The target is a bacteriocin immunity protein from an unclassified Lactococcus.

Target sequence: MKTKETFLEELYHLVLSVDVTADERPAFLRAKQALEEGQDLQKVALNLKRELSPIMVEQKFSEEGLAFFKRLSKEYLGLGPKGAVFIL

Starting binder, a nanobody numbered sequentially along its chain: QVKLQESGGGLVQPGESLTLSCAVSVRNSGILSGGWYRQAPGKQREMVASIRITGSTDYLDSVKGRFTVSRDNTKNTVKLQMNSLKPEDTAIYYCNARILTDDGSVDYWGQGTQVTVSS

Structure prediction before any mutation:
Amino acid sequence: MKTKETFLEELYHLVLSVDVTADERPAFLRAKQALEEGQDLQKVALNLKRELSPIMVEQKFSEEGLAFFKRLSKEYLGLGPKGAVFIL
Amino acid sequence: QVKLQESGGGLVQPGESLTLSCAVSVRNSGILSGGWYRQAPGKQREMVASIRITGSTDYLDSVKGRFTVSRDNTKNTVKLQMNSLKPEDTAIYYCNARILTDDGSVDYWGQGTQVTVSS
């Protein structure tokens, strides 16, 4: 599991990246702000995964955003308790 | 693929200044953090200064107030301004950068640059 610091640093980069699209950027910014406000890392990560899933379906990711989404999805497979798998 | 190139080392007198520069060769760099470590003969490598993409910095206590780390995202460089140099600052200085890749972040290191402060 990634640390809160590492996750925040990746979000900081994605929010500022010129290659990240306007479809992606608001979700990254909301997640960054939620972590800065002290929200729980797992809660923020799962919510971000939920917000990004439609972008995946519509194939509107930048290369960086897609790579991030794949890592996010692999590390946070489902909702709820540890070890639970939730296929969306 | 990723290369870190240090420059700016050399021989100086006590009290003088040097600027170390580290060029990171990436096109759309996700440099999450950059920094400088040093290793003197017979000592362990130690962190000197680091700067994160958030702007947060950390310094070794003995260099606080004398050294300043900075980054230029336009040029993909990390710099160390070293003022009021002392003989005990003599070491090989290594650039470090943590780069965001498709599989996550990876640390890269330069080959080092010698800084010698004469006694």

All complexes described here are computed models, and the binding outcomes drawn from them are predictions, not measurements.

## Candidate 1: Arg98Phe

Arg98Phe, in the binder's CDR3 loop, greatly weakens predicted binding. In the starting design, Arg98 forms a salt bridge with Glu9 on a target helix. Phenylalanine offers that carboxylate neither a positive charge nor a hydrogen bond donor, which probably explains why the candidate cannot be placed reliably on the target. The starting sequence remains the working design.

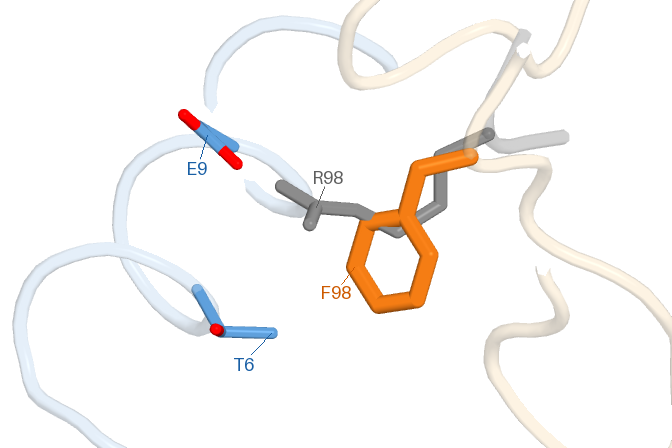
Arg98Phe is shown with the old side chain in gray, the new one in orange, and target Thr6 and Glu9 in blue. The close-ups each come from a single predicted structure, whose polar contacts are dashed; the text counts only contacts that most of the models share.

## Candidate 2: Arg52Leu

With Arg52Leu in place, the target is predicted to be engaged far worse than by the working design. Binder Arg52, in CDR2, forms salt bridges with target Glu5 and Glu9, about a helical turn apart. Leucine is shorter and nonpolar, and presumably leaves these acids without a partner they need. The modeled binding mode becomes uncertain, and arginine stays.

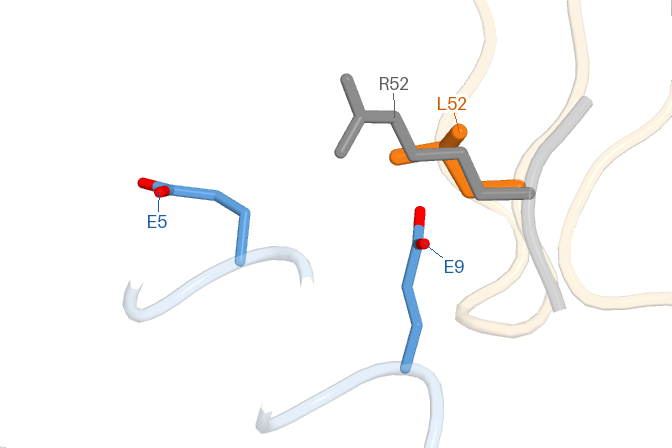
Arg52Leu is shown beside target Glu5 and Glu9.

## Candidate 3: Asp102Lys

All told, the Asp102Lys variant is predicted to bind about as strongly as the working design. Binder Asp102, in CDR3, rests against target Ala67 and makes a backbone hydrogen bond to target Arg71. Lysine keeps the bond but loses the Ala67 contact. That a charge reversal matters so little suggests that no acid is needed here. The mutation is not carried forward.

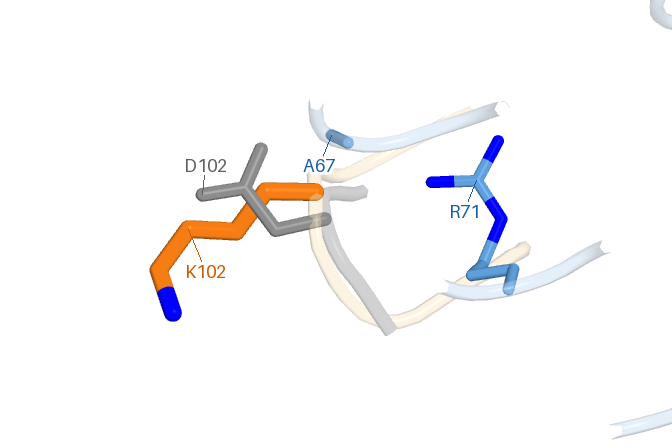
Asp102Lys appears with target Ala67 and Arg71.

## Candidate 4: Arg52Thr

Introducing Arg52Thr sharply lowers predicted binding. Threonine is polar, but it is short and uncharged, and cannot reproduce the arginine's salt bridges with target Glu5 and Glu9. No dependable complex emerges, so a hydroxyl appears to be a poor substitute for a long, charged side chain. The working design is unchanged.

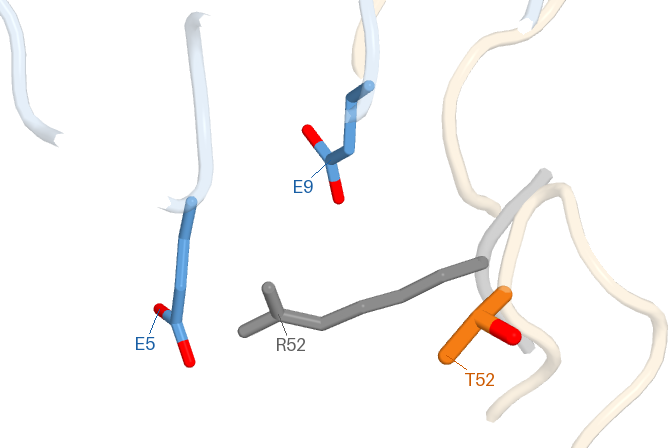
Arg52Thr is drawn with target Glu5 and Glu9.

## Candidate 5: Leu32His

Leu32His, in CDR1, severely weakens computed binding. The binder's leucine lies against target Glu9 and Glu10. Glutamate has methylene groups below its charged tip, so even an acidic surface can accommodate a hydrophobic neighbor. The flat, more polar histidine may fit this spot badly, although the model is too uncertain to show how. Leucine is retained.

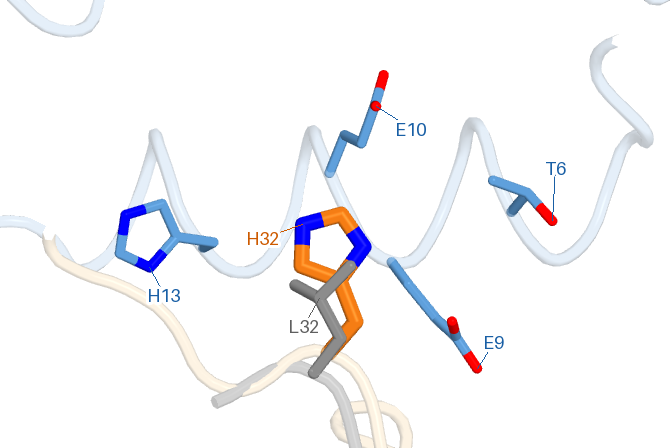
Leu32His is shown with target Thr6, Glu9, Glu10 and His13.

## Candidate 6: Asp103Tyr

With Asp103Tyr in CDR3, the binder is expected to engage the target less well than the working design does. Binder Asp103 only grazes target Arg71, yet the tyrosine variant has no well-defined position on the target. So marginal a contact does not explain the loss. The mutation is set aside.

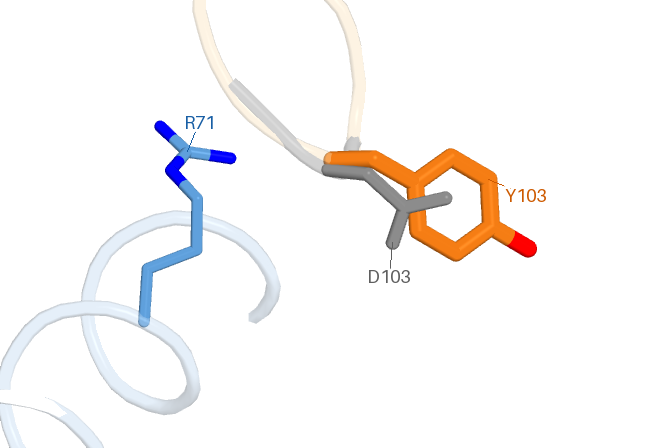
Asp103Tyr appears beside target Arg71.

## Candidate 7: Asp102Asn

The Asp102Asn variant is predicted to bind the target more strongly. Asparagine preserves the contact with target Ala67 and the backbone hydrogen bond to Arg71, and adds a hydrogen bond to target Glu63. Its amide is close in shape to the original carboxylate but can donate a hydrogen bond to an acid. This may be why it helps where lysine, which gives up the Ala67 contact, does not. Asp102Asn enters the working design.

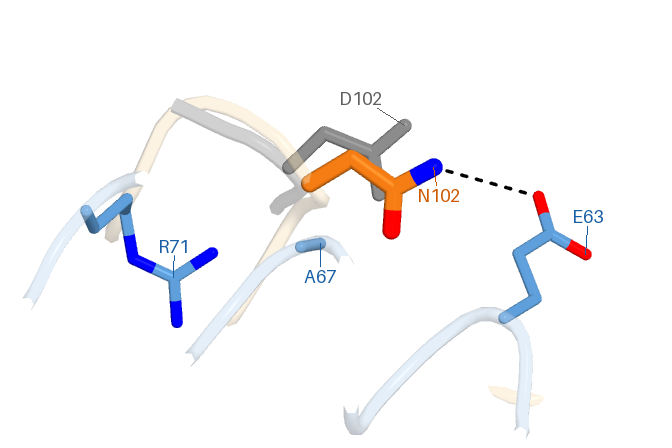
Asp102Asn is drawn with target Glu63, Ala67 and Arg71.

## Candidate 8: Leu32Gly

Introducing Leu32Gly greatly lowers modeled binding. In the working design, binder Leu32 leans on target Glu10. Glycine removes the side chain altogether and allows the backbone more freedom. Either effect could account for the candidate's lack of a clear binding mode, and the mutation is dropped.

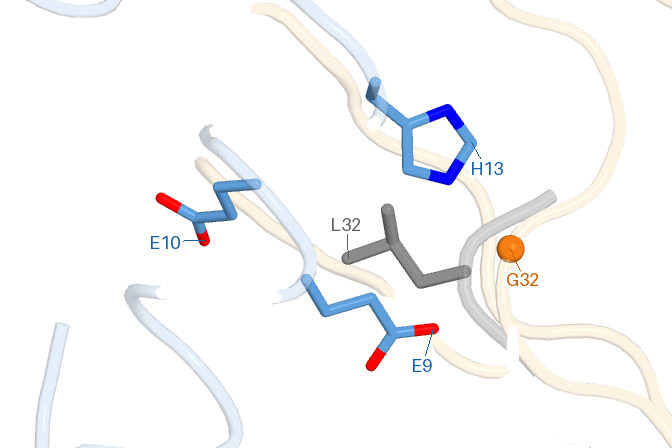
Leu32Gly is shown with target Glu9, Glu10 and His13.

## Candidate 9: Leu100Pro

Leu100Pro weakens predicted binding by a wide margin. Binder Leu100, in CDR3, sits against target Glu10 and His13. Proline has less reach and restricts the backbone, so it may both withdraw this packing and distort the loop. The resulting complex is too poorly defined to separate these possibilities. The working design stands.

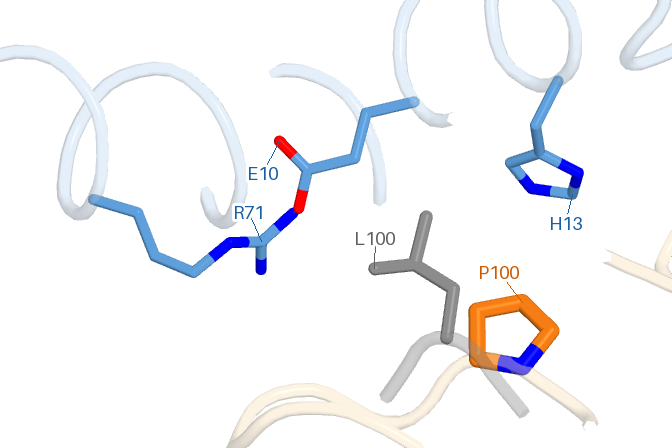
Leu100Pro appears with target Glu10, His13 and Arg71.

## Candidate 10: Arg52Tyr

With Arg52Tyr in place, predicted engagement of the target is worse than for the working design. At this stage, binder Arg52 forms a salt bridge with target Glu5 and lies along Glu9. Tyrosine has bulk and a hydrogen bond donor, but yields no trustworthy placement. Like leucine and threonine, it lacks a positive charge, the likeliest common cause of these losses. Arginine is kept.

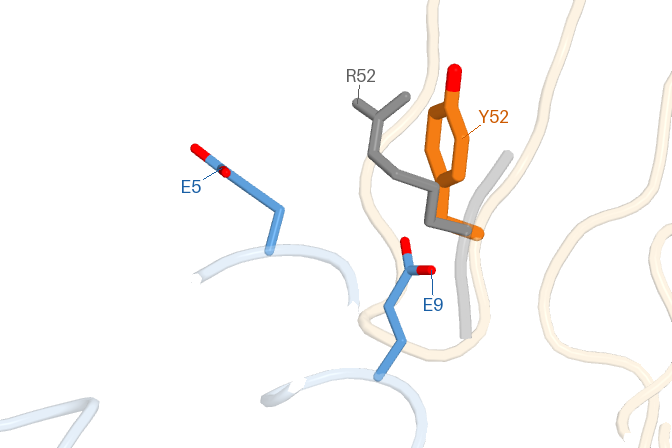
Arg52Tyr is drawn beside target Glu5 and Glu9.

## Candidate 11: Leu32Tyr

The Leu32Tyr variant is computed to bind far more weakly. A large aromatic side chain replaces the leucine that touches target Glu10, and the binder's orientation becomes uncertain. Crowding is a plausible cause. Since glycine and histidine also fare badly, the position seems to require a particular size and shape, and leucine stays.

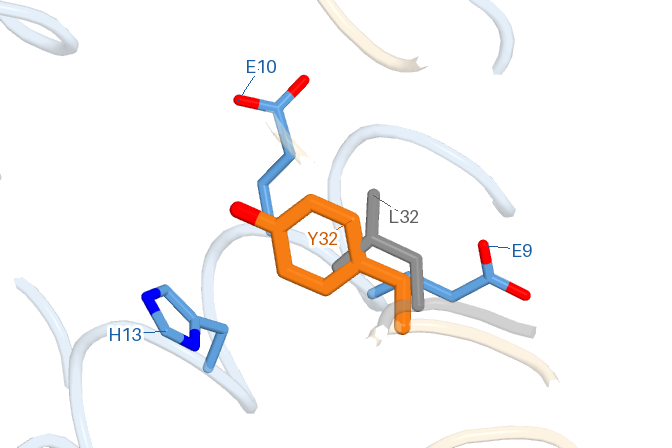
Leu32Tyr is shown with target Glu9, Glu10 and His13.

## Candidate 12: Leu100Trp

Introducing Leu100Trp raises predicted binding. Tryptophan keeps the leucine's contacts with target Glu10 and His13 and extends to Leu14, Glu64 and Phe68. Its broad indole ring thus spans helical segments that are distant in the target's sequence, and covering the nonpolar Leu14 and Phe68 probably supplies much of the gain.

Elsewhere, binder Leu32 shifts its contact from target Glu10 to His13, and binder Thr101 loses its backbone hydrogen bond to target Arg71. The new packing appears to outweigh that loss. Leu100Trp joins Asp102Asn in the working design.

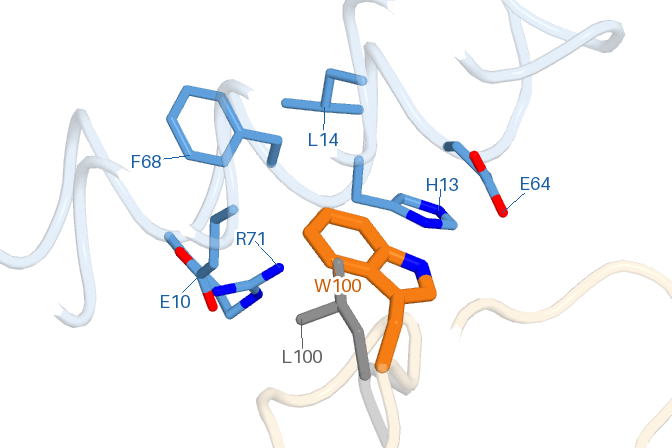
Leu100Trp appears among target Glu10, His13, Leu14, Glu64, Phe68 and Arg71.

## Candidate 13: Gly30Tyr

Gly30Tyr, in CDR1, improves modeled binding. The binder's glycine scarcely reaches target His13, whereas tyrosine settles against it and forms a hydrogen bond with target Glu64. Binder Leu32 and Ile53 both lose contact with His13, as though the new ring takes over that surface. This candidate alone cannot show whether the ring or the hydroxyl matters more. The mutation is carried forward.

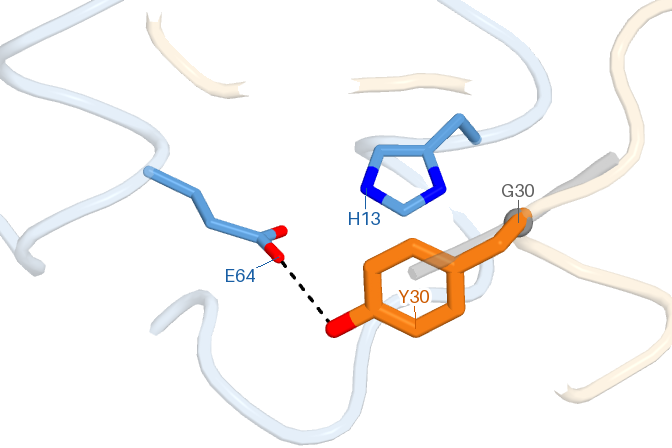
Gly30Tyr is drawn with target His13 and Glu64.

## Candidate 14: Leu32Val

With Leu32Val in place, the target is predicted to be held far less well than by the working design. Binder Leu32 now rests against target Glu9. Valine is also hydrophobic, but it is shorter and branches closer to the backbone, and it gives no reliable complex. Such a large loss from a conservative mutation suggests that leucine's reach and shape matter beyond its nonpolar character. Leucine remains.

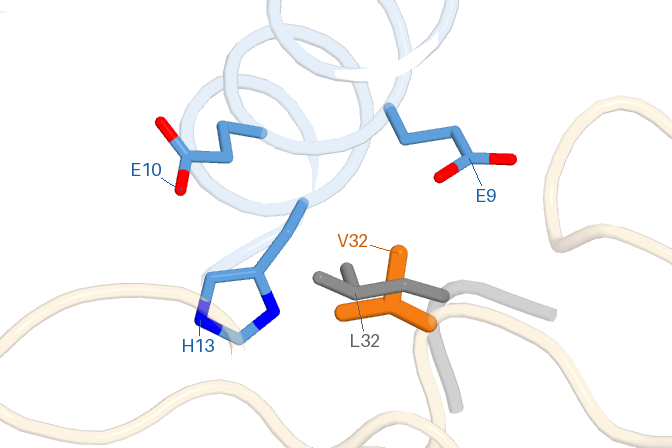
Leu32Val is shown beside target Glu9, Glu10 and His13.

## Candidate 15: Ser29Asp

All told, the Ser29Asp variant is expected to bind more strongly. Binder Ser29, in CDR1, makes a backbone hydrogen bond to target His13 and touches target Leu16. Aspartate gives up the Leu16 contact, keeps the backbone bond and adds a side-chain hydrogen bond to His13, whose ring is a suitable donor for a carboxylate.

Nearby, binder Arg27 gains a hydrogen bond to target Ser17 and a salt bridge with target Asp19, both in a loop. The benefit may therefore come partly through a neighbor of the mutated residue. Ser29Asp becomes part of the working design.

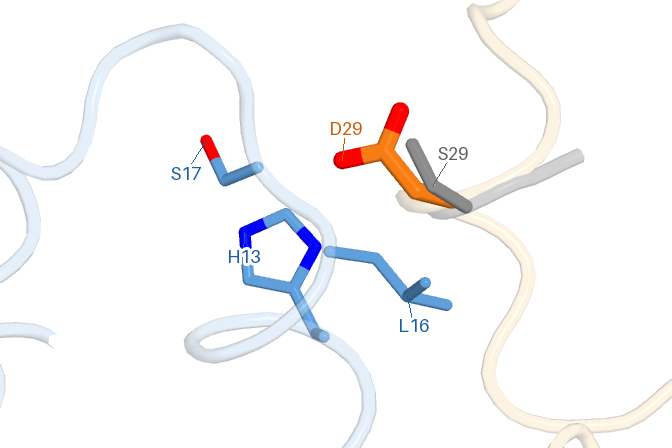
Ser29Asp appears with target His13, Leu16 and Ser17.

## Candidate 16: Trp100Leu

Introducing Trp100Leu, which restores the starting residue, steeply lowers predicted binding. Leucine still meets target Glu10 and His13, but the tryptophan's contacts with target Leu14 and Phe68 disappear. This supports the inference that reaching these nonpolar residues is the indole's main contribution, and the CDR1 mutations do not make it dispensable. Tryptophan is retained.

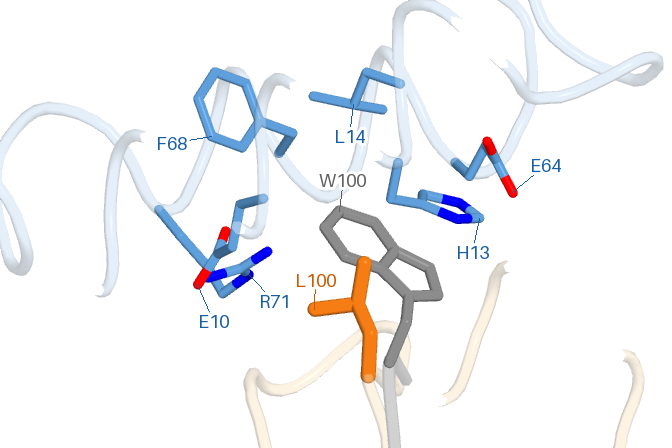
Trp100Leu is drawn among target Glu10, His13, Leu14, Glu64, Phe68 and Arg71.

## Candidate 17: Tyr30Phe

Tyr30Phe has essentially no effect on computed binding. Removing the hydroxyl abolishes the hydrogen bond to target Glu64, while the ring stays against target His13. The advantage over glycine therefore seems to come mainly from the ring. A hydrogen bond can add little when its partners could bond equally well to water. The working design keeps tyrosine.

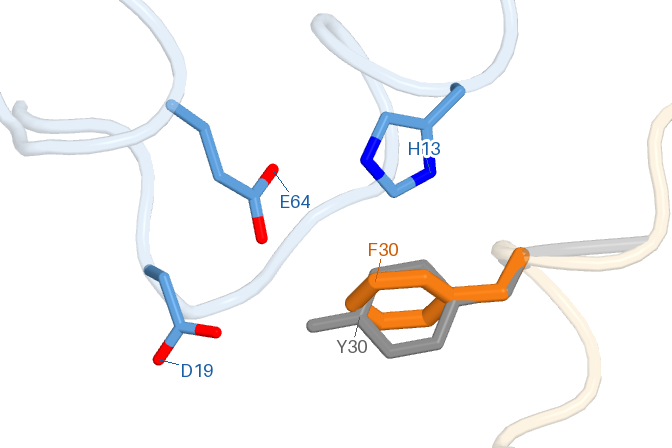
Tyr30Phe is shown with target His13, Asp19 and Glu64.

## Candidate 18: Arg27Ser

With Arg27Ser in CDR1, the target is predicted to be engaged worse than by the working design. The arginine's hydrogen bond to target Ser17 and salt bridge with Asp19 vanish, and the short serine makes no lasting contact. Binder Asp29 also loses its side-chain hydrogen bond to target His13, which suggests that binder positions 27 and 29 support each other. Binder Trp100 and Asn102 pick up contacts with target Glu64, apparently without compensating. Arginine stays.

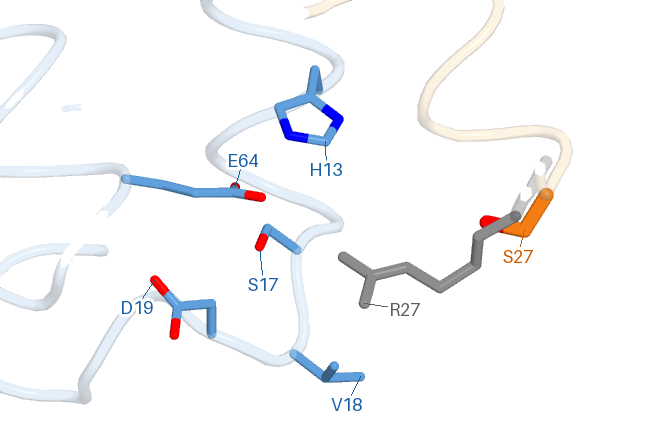
Arg27Ser appears with target His13, Ser17, Val18, Asp19 and Glu64.

## The final design

The best design overall is candidate 15, which carries Ser29Asp, Gly30Tyr, Leu100Trp and Asp102Asn. It is predicted to bind far better than the starting nanobody, and its interface is modeled with confidence.

Final sequence: QVKLQESGGGLVQPGESLTLSCAVSVRNDYILSGGWYRQAPGKQREMVASIRITGSTDYLDSVKGRFTVSRDNTKNTVKLQMNSLKPEDTAIYYCNARIWTNDGSVDYWGQGTQVTVSS

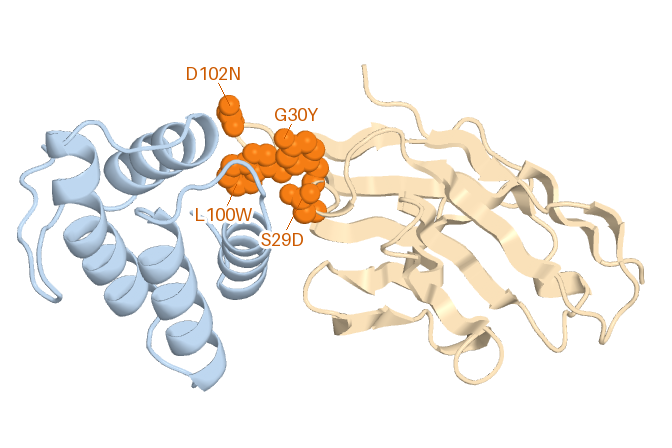
The whole final complex shows the target in pale blue and the binder in pale orange, with side chains that differ from the start as orange spheres.

## What this target asks of a binder

The predictions favor positive charge facing the target's acidic helical surface, with binder Arg52 paired with Glu5 and Glu9, and binder Arg98 with Glu9. They also favor leucine at binder position 32, where histidine, glycine, tyrosine and even valine are all very costly. Alongside, binder Ile53 touches target Glu9, Tyr12 and Leu16, and binder Thr54 touches target Leu8 and Tyr12, although alternatives at these positions remain untested.

Around target His13, the models prefer aromatic side chains. Tryptophan at binder position 100 reaches on to target Leu14 and Phe68, and either tyrosine or phenylalanine serves at position 30. Binder Asp29 and Arg27 are favored together, providing polar links to target His13, Ser17 and Asp19. Asparagine is the best of the residues tried at binder position 102, next to target Ala67 and Arg71. Its hydrogen bond to target Glu63 is absent from the final model, so the reason for that preference is less secure.

The predictions argue against replacing the interface arginines with uncharged residues, reshaping Leu32, putting leucine or proline at position 100, or exchanging Asp103 for tyrosine. They favor a binder that preserves its salt bridges and close-fitting leucine while extending aromatic contact over target His13, Leu14 and Phe68.